Effects of mutations in a minibinder designed against ribosomal protein bS20

The surface that the binder covers on small ribosomal subunit protein bS20 is almost entirely helical, and it mixes isoleucine, valine and leucine side chains with lysines, arginines and a few uncharged polar residues. The binder, a 66-residue minibinder, meets it mainly with its second and third helices.

Target sequence: MANHSSAKKAARQTVKRTLINKKRSSAIKTFIKKVVHEISIGNKENANIALSVAQSKIMQGVKKNIIKLNTASRKISRLSRQIKSLKVNNTL

Starting binder sequence: SRIVREIEDRIEQGRREIEAAGGEVDAETRDVMRVILEAAKANPEHGRHLLDLLDLFIDTMVAMAQ

Backbone model:
Amino acid sequence: MANHSSAKKAARQTVKRTLINKKRSSAIKTFIKKVVHEISIGNKENANIALSVAQSKIMQGVKKNIIKLNTASRKISRLSRQIKSLKVNNTL
Amino acid sequence: SRIVREIEDRIEQGRREIEAAGGEVDAETRDVMRVILEAAKANPEHGRHLLDLLDLFIDTMVAMAQ
């Protein structure tokens, strides 16, 4: 009889990865919406905190795609800098 | 407003990019895009930040689809 142990393990790993990716995607969406909310009410400090959490979730989710990660990393850095500028109110 | 139109255009292009990468533009993804657009309509002075956030979000969804 075929040994189902390897197939069952592969199926469990696939389900686990799908659940992790779904949870990470959901968390990214949640924190992006939080950033939008905090920007809308002018709370730049909380917006930066929410972006930092979203950035962490994004980097975990896209780590395996180095080329795409480099593009995302540049955009994350630019956005983080823009939000930090808002937070510190760099007006003369 | 011009920035609102830029955000609308980015949303439409983003949907195509996500689908081209093999991703699905599901209800949760559309909700994020809608929340950003509504915030830009209500707060045009933050529109550039909202557009940059939208751009990051779309690129993330594309990266995760692959």

All structures and outcomes described here are computed, and none rests on a binding measurement. Each variant is made from the running best, initially the starting design, and is compared with it. Mutations always refer to the binder.

T29W+A39G, in helix 2, is predicted to be harmful. Binder Thr29 hydrogen bonds to target Lys29, whereas the tryptophan only grazes it, and the glycine gives up the alanine's light contact with target Val36 and Ser40. The lost hydrogen bond or glycine's tendency to loosen a helix could be responsible, but the two effects are not separated.

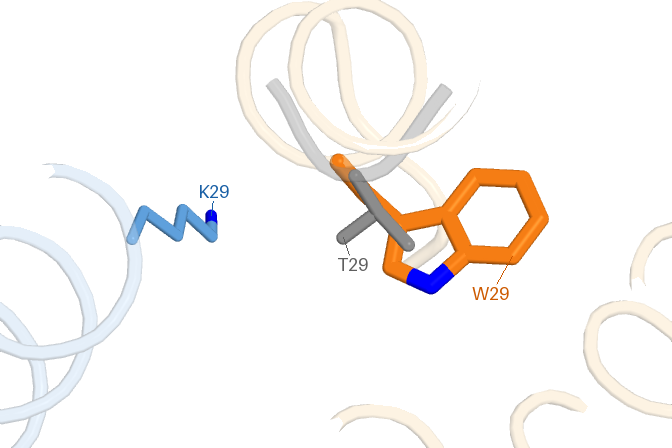
T29W beside target Lys29, with the old side chain in gray, the new one in orange and the target in blue. Only one of the repeated predictions is pictured each time, with dashes for its possible hydrogen bonds; the description keeps to bonds found in a majority of the models.

V32A is predicted to be very harmful. Binder Val32, in helix 2, rests against target Lys29, Ile32 and Lys33, and with alanine there the complex cannot be modelled reliably. The two missing methyl groups are probably needed to cover the isoleucine and the nonpolar stems of the lysines.

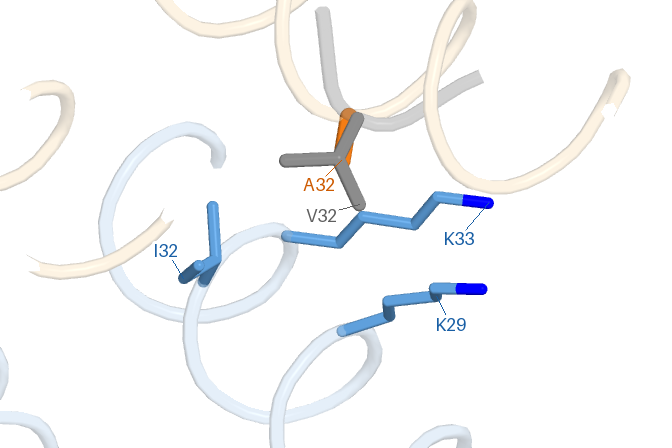
V32A with target Lys29, Ile32 and Lys33.

For L56W, in helix 3, the predicted effect is harmful. Binder Leu56 sits among target Ile58, Ile76 and Leu79. Tryptophan keeps the first two and reaches target Ile32, Leu51, Ala54 and Lys75, but it loses Leu79, and binder Val35 comes away from target Lys33. The large ring may shift the binder, so that wider contact does not amount to a better fit.

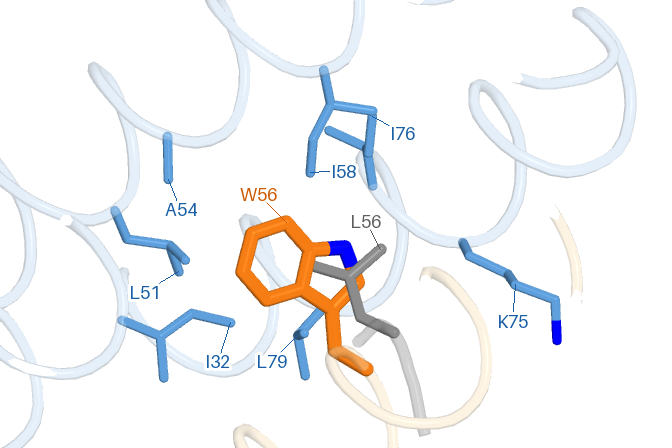
L56W among target Ile32, Leu51, Ala54, Ile58, Lys75, Ile76 and Leu79.

A39I is predicted to be harmless but brings no gain, and it is not kept. Isoleucine turns a glancing contact from helix 2 into packing against target Val36 and Ser40, while binder Val35 loses its contact with target Lys33. These changes may roughly cancel.

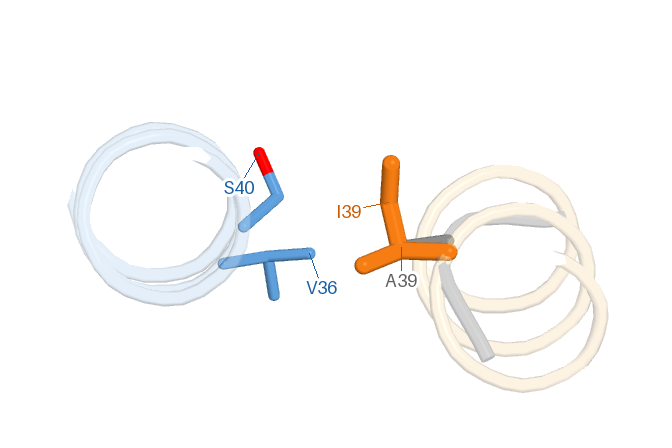
A39I next to target Val36 and Ser40.

The prediction for L56R is that it is severely harmful. No dependable binding arrangement emerges to replace the one in which leucine meets target Ile58, Ile76 and Leu79. Arginine would bring a positive charge into this nonpolar patch, close to target Lys75, which is likely to be costly.

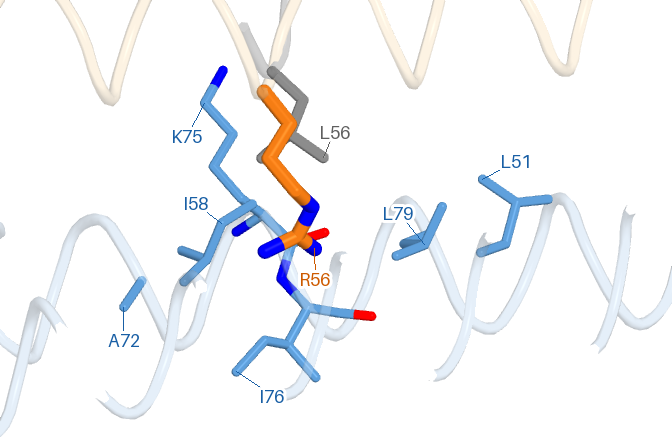
L56R with target Leu51, Ile58, Ala72, Lys75, Ile76 and Leu79.

T29Y+V32W has a strongly harmful predicted effect and leaves the binder's placement uncertain. Both original residues contact target Lys29, and binder Val32 also lies against target Ile32 and Lys33. Two aromatic rings may be too bulky for this face of helix 2, although neither can be blamed individually.

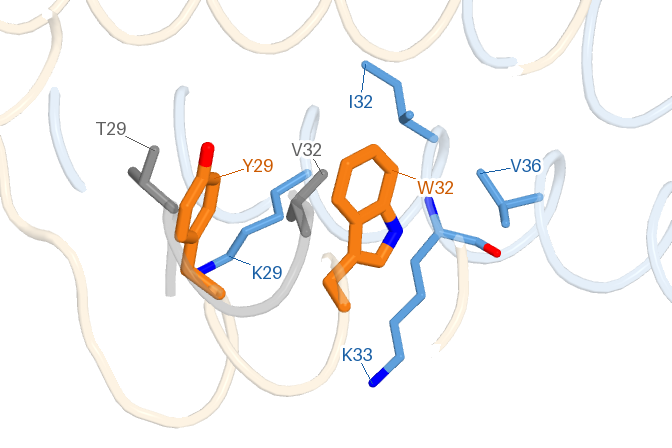
T29Y+V32W near target Lys29, Ile32, Lys33 and Val36.

N43H+L56K is also predicted to be very harmful, and it yields no credible complex. Binder Asn43 lies in a loop against target Ser40, while binder Leu56 occupies the nonpolar patch. The resemblance to L56R casts suspicion on the lysine, but the histidine may contribute.

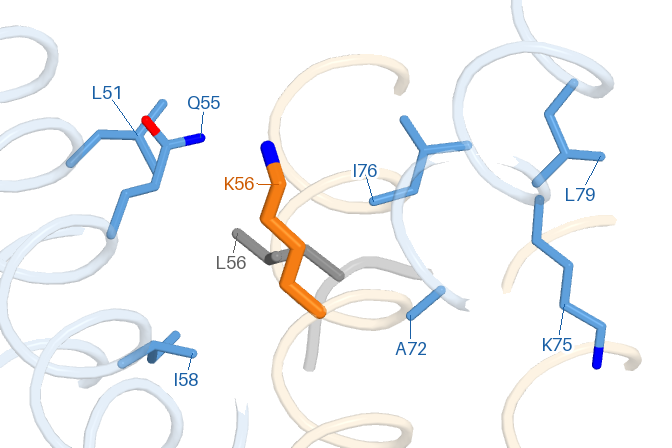
L56K with surrounding target residues, including Ile58, Lys75, Ile76 and Leu79.

L53F is predicted to be highly harmful. Binder Leu53, in helix 3, is surrounded by target Ile32, Val35, Val36 and Leu79, and the variant finds no well-defined position on the target. Since phenylalanine is also hydrophobic, the likely problem is the size and flat shape of its ring.

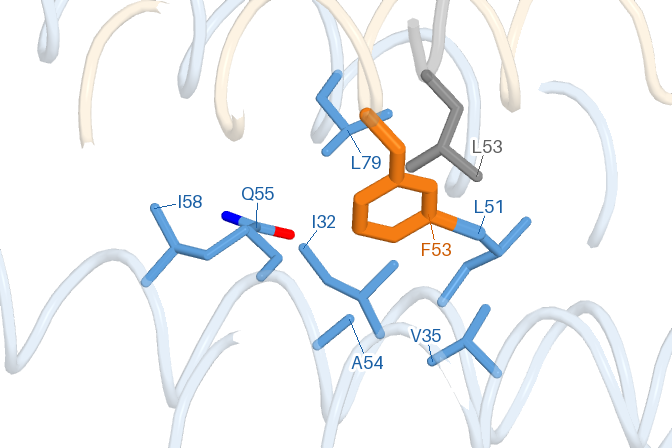
L53F with nearby target residues, including Ile32, Val35, Leu51 and Leu79.

A very harmful effect is likewise predicted for I36V+L53N, for which no reliable complex forms. The valine shortens a helix 2 side chain that touches target Val36, and the asparagine puts an amide in the nonpolar site of binder Leu53. Burying that amide without hydrogen-bond partners seems the larger cost, though it is not tested alone.

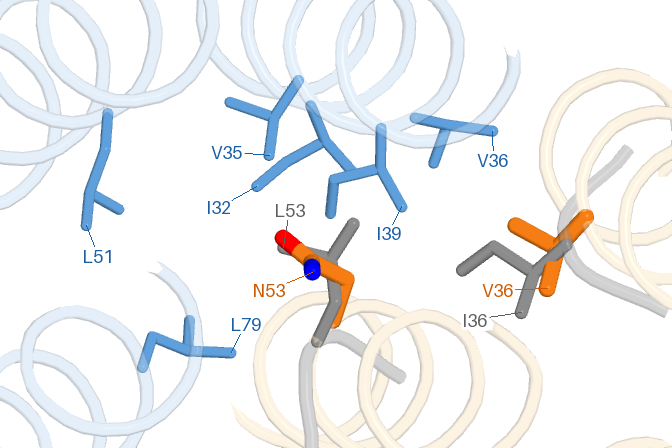
I36V+L53N with target Ile32, Val35, Val36, Ile39, Leu51 and Leu79.

M61I, in helix 3, is predicted to be severely harmful. Binder Met61 only brushes target Ser25, Ile28 and Lys29, yet the variant cannot be placed with confidence. The contacts do not explain this result. A side chain branched near the backbone might disturb the binder's own packing.

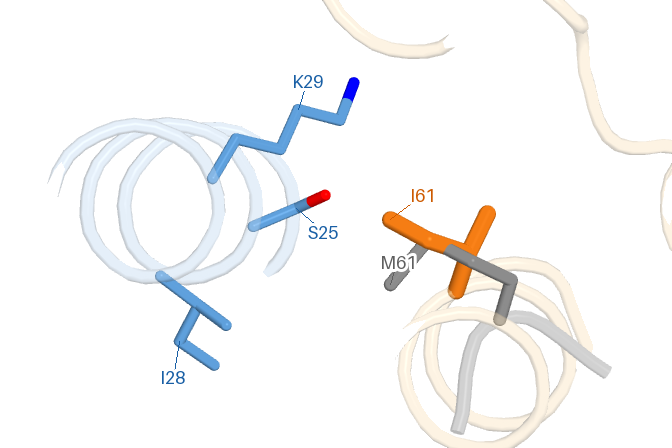
M61I opposite target Ser25, Ile28 and Lys29.

With I36E+L53Y, the prediction is again strongly harmful, and the binding geometry is unresolved. Glutamate puts a charge where binder Ile36 meets target Val36, and tyrosine puts a large ring in the site of binder Leu53. The result agrees with a preference for leucine there, although either mutation could contribute.

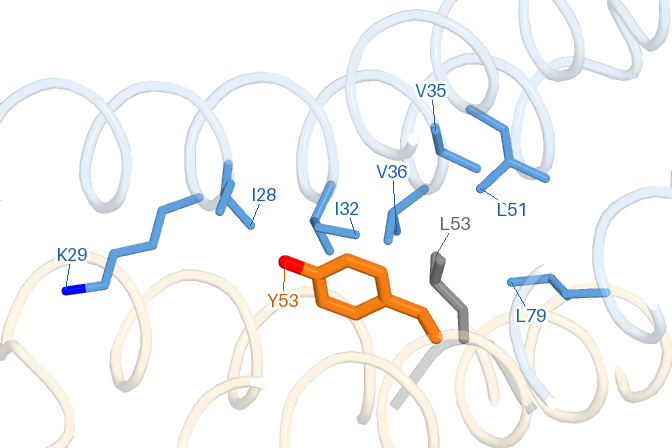
L53Y, with the variant laid onto the earlier design's pose, near target residues including Ile32, Val35, Val36 and Leu79.

L56H is predicted to be harmful. Of the leucine's partners, histidine keeps only target Ile58, and binder Met64 also loses target Ile28. Taken together, the replacements at binder position 56 suggest that this patch suits a medium-sized aliphatic side chain, accepts rings poorly and accepts positive charge least.

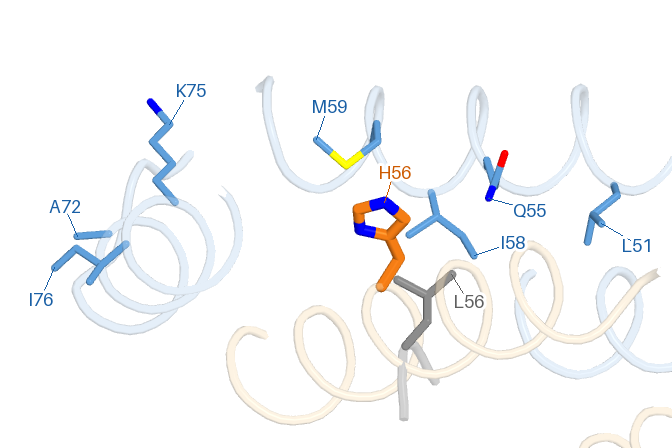
L56H with surrounding target residues, including Ile58, Ala72, Lys75 and Ile76.

D52N, in helix 3, is predicted to be helpful and becomes the running best. Asparagine keeps the hydrogen bond that aspartate makes to target Gln82. Elsewhere, binder Met64 gains contact with target Gly61, and binder Ile36 loses target Val36. These small shifts offer no clear explanation for the improvement.

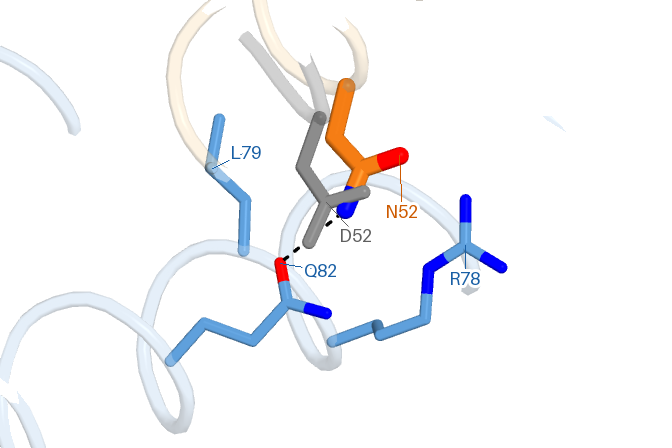
D52N beside target Arg78, Leu79 and Gln82.

Made in the design carrying D52N, T29Q+V35F is predicted to be very harmful. Glutamine loses the threonine's hydrogen bond to target Lys29 and only skims target Ser25. Phenylalanine, also in helix 2, meets the same target residues as the valine, Lys33 and Val36, so its bulk finds no new partner. A new backbone hydrogen bond from binder Met64 to target Asn21 evidently does not compensate.

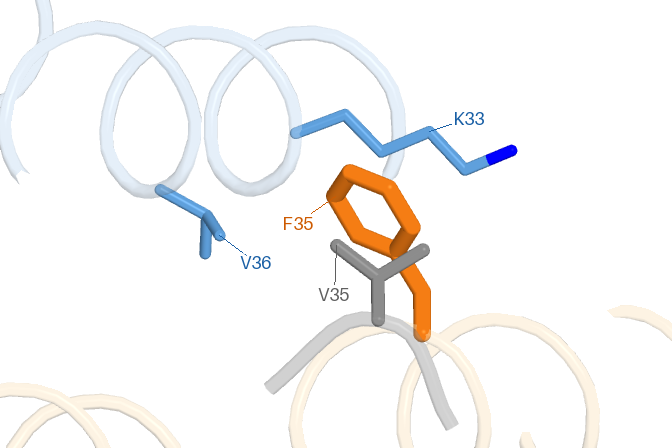
V35F against target Lys33 and Val36.

For N43L, the predicted effect is strongly harmful. In the running best, binder Asn43 scarcely reaches target Ser40, whereas leucine packs against both Ile39 and Ser40 of the target. Helix 3 gains some packing too, but binder His49 loses its hydrogen bond to the backbone of target Gln82, and binder Met64 leaves target Gly61. The binder may be seated differently, though the contacts do not account for so large a penalty.

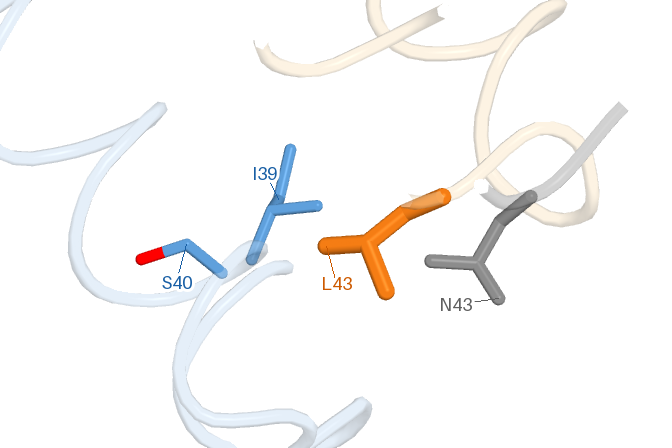
N43L next to target Ile39 and Ser40.

F57I is predicted to be harmful. Binder Phe57, in helix 3, lies against target Lys29, while isoleucine makes only faint contact with target Ile28, Lys29 and Ile32. Despite gains elsewhere, binder Val32 and Leu53 both lose target Ile32, and binder Met64 loses target Ile28. The ring may therefore help to position its neighbours.

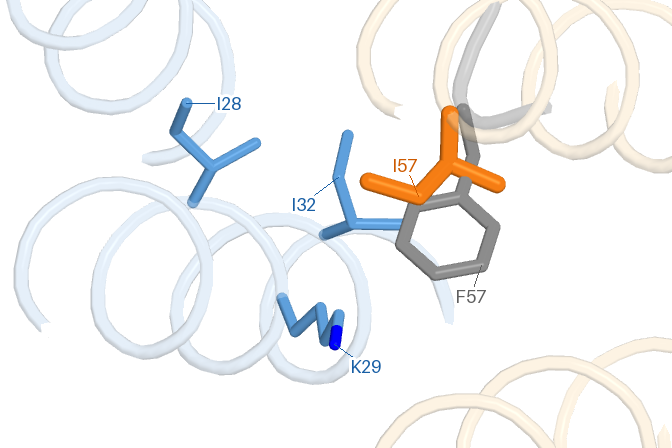
F57I with target Ile28, Lys29 and Ile32.

H49V+N52D is predicted to be helpful, and this variant becomes the running best. Binder His49, in helix 3, touches target Gln82, Ile83 and Leu86 and hydrogen bonds to the Gln82 backbone. Valine gives up that bond and sits against target Ile39, Gln82 and Leu86, a largely nonpolar site that plausibly suits a compact hydrophobic group. The restored binder Asp52 keeps the hydrogen bond to target Gln82 and now adds a salt bridge to target Arg78 and packing against target Leu79. Binder Leu56 gains contact with target Ala72 and Leu79. Because the same aspartate lacks that salt bridge in the starting design, valine may let helix 3 settle more favorably.

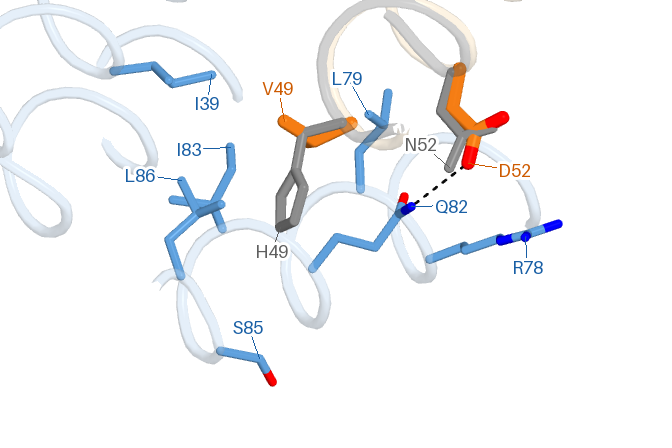
H49V+N52D with target residues including Ile39, Arg78, Leu79, Gln82 and Leu86.

In this new background, D26F is predicted to be harmless, with no benefit, and is not carried forward. Binder Asp26, in a loop, forms a salt bridge with target Lys29, while phenylalanine makes no lasting contact. Binder Glu28 also loses its hydrogen bond to target Ser26. The salt bridge may be dispensable because binder Glu28 and Thr29 engage the same lysine.

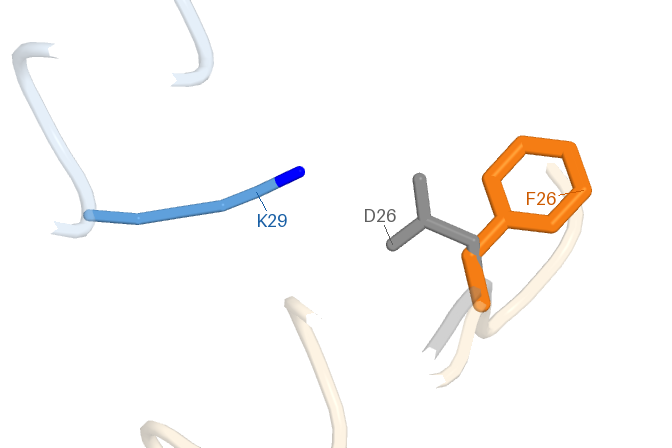
D26F near target Lys29.

T29E+E45Q is predicted to be neutral, leaving the running best unchanged. Binder Glu29 replaces the threonine's hydrogen bond with packing and a salt bridge to target Lys29, but binder Asp26 loses its own bridge to that lysine, which suggests a simple exchange of partners. At binder position 45, in helix 3, a marginal contact moves from target Asn90 to Asn89.

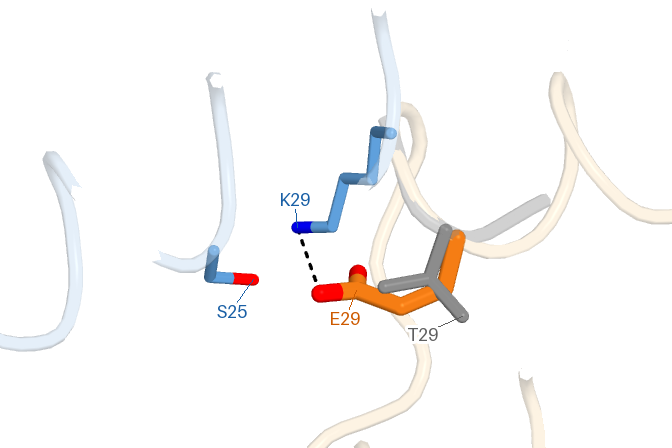
T29E beside target Ser25 and Lys29.

The best design overall is the one produced by H49V+N52D. Since N52D reverses D52N, it differs from the start by H49V alone, which therefore accounts for its large predicted improvement. Its interface is modelled with confidence. Whether binder Asn52 would also help alongside Val49 is untested.

Final binder sequence: SRIVREIEDRIEQGRREIEAAGGEVDAETRDVMRVILEAAKANPEHGRVLLDLLDLFIDTMVAMAQ

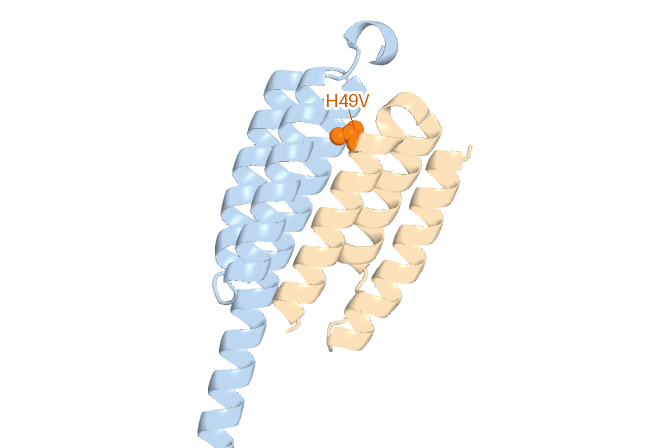
The final complex, with the target in pale blue, the binder in pale orange and the H49V side chain as orange spheres.

Against this target, the predictions favor a core of aliphatic side chains of closely matched size. Binder Leu53 and Leu56 cover the patch formed by target Ile32, Val35, Ile58, Ile76 and Leu79, binder Val32 lies against target Ile32 and the adjacent lysines, and binder Val49 fits between target Ile39 and Leu86. Binder Phe57 and Met61 are both preferred to isoleucine, despite their modest direct contact. Around the core, the favored design pairs acidic side chains with the target's basic ones: binder Asp26 and Glu28 with target Lys29, binder Asp31 with target Lys33, binder Asp52 with target Arg78, and binder Asp55 and Asp59 with target Lys75. This rim has some latitude, since binder Asp26 can be spared and binder position 29 accepts threonine or glutamate.

The predictions weigh against rings or polar groups at binder positions 53 and 56, positive charge at 56 in particular, a smaller side chain at 32 and leucine at loop position 43. They favor fit over bulk, as the extra contacts made by L56W, A39I and N43L bring no predicted improvement.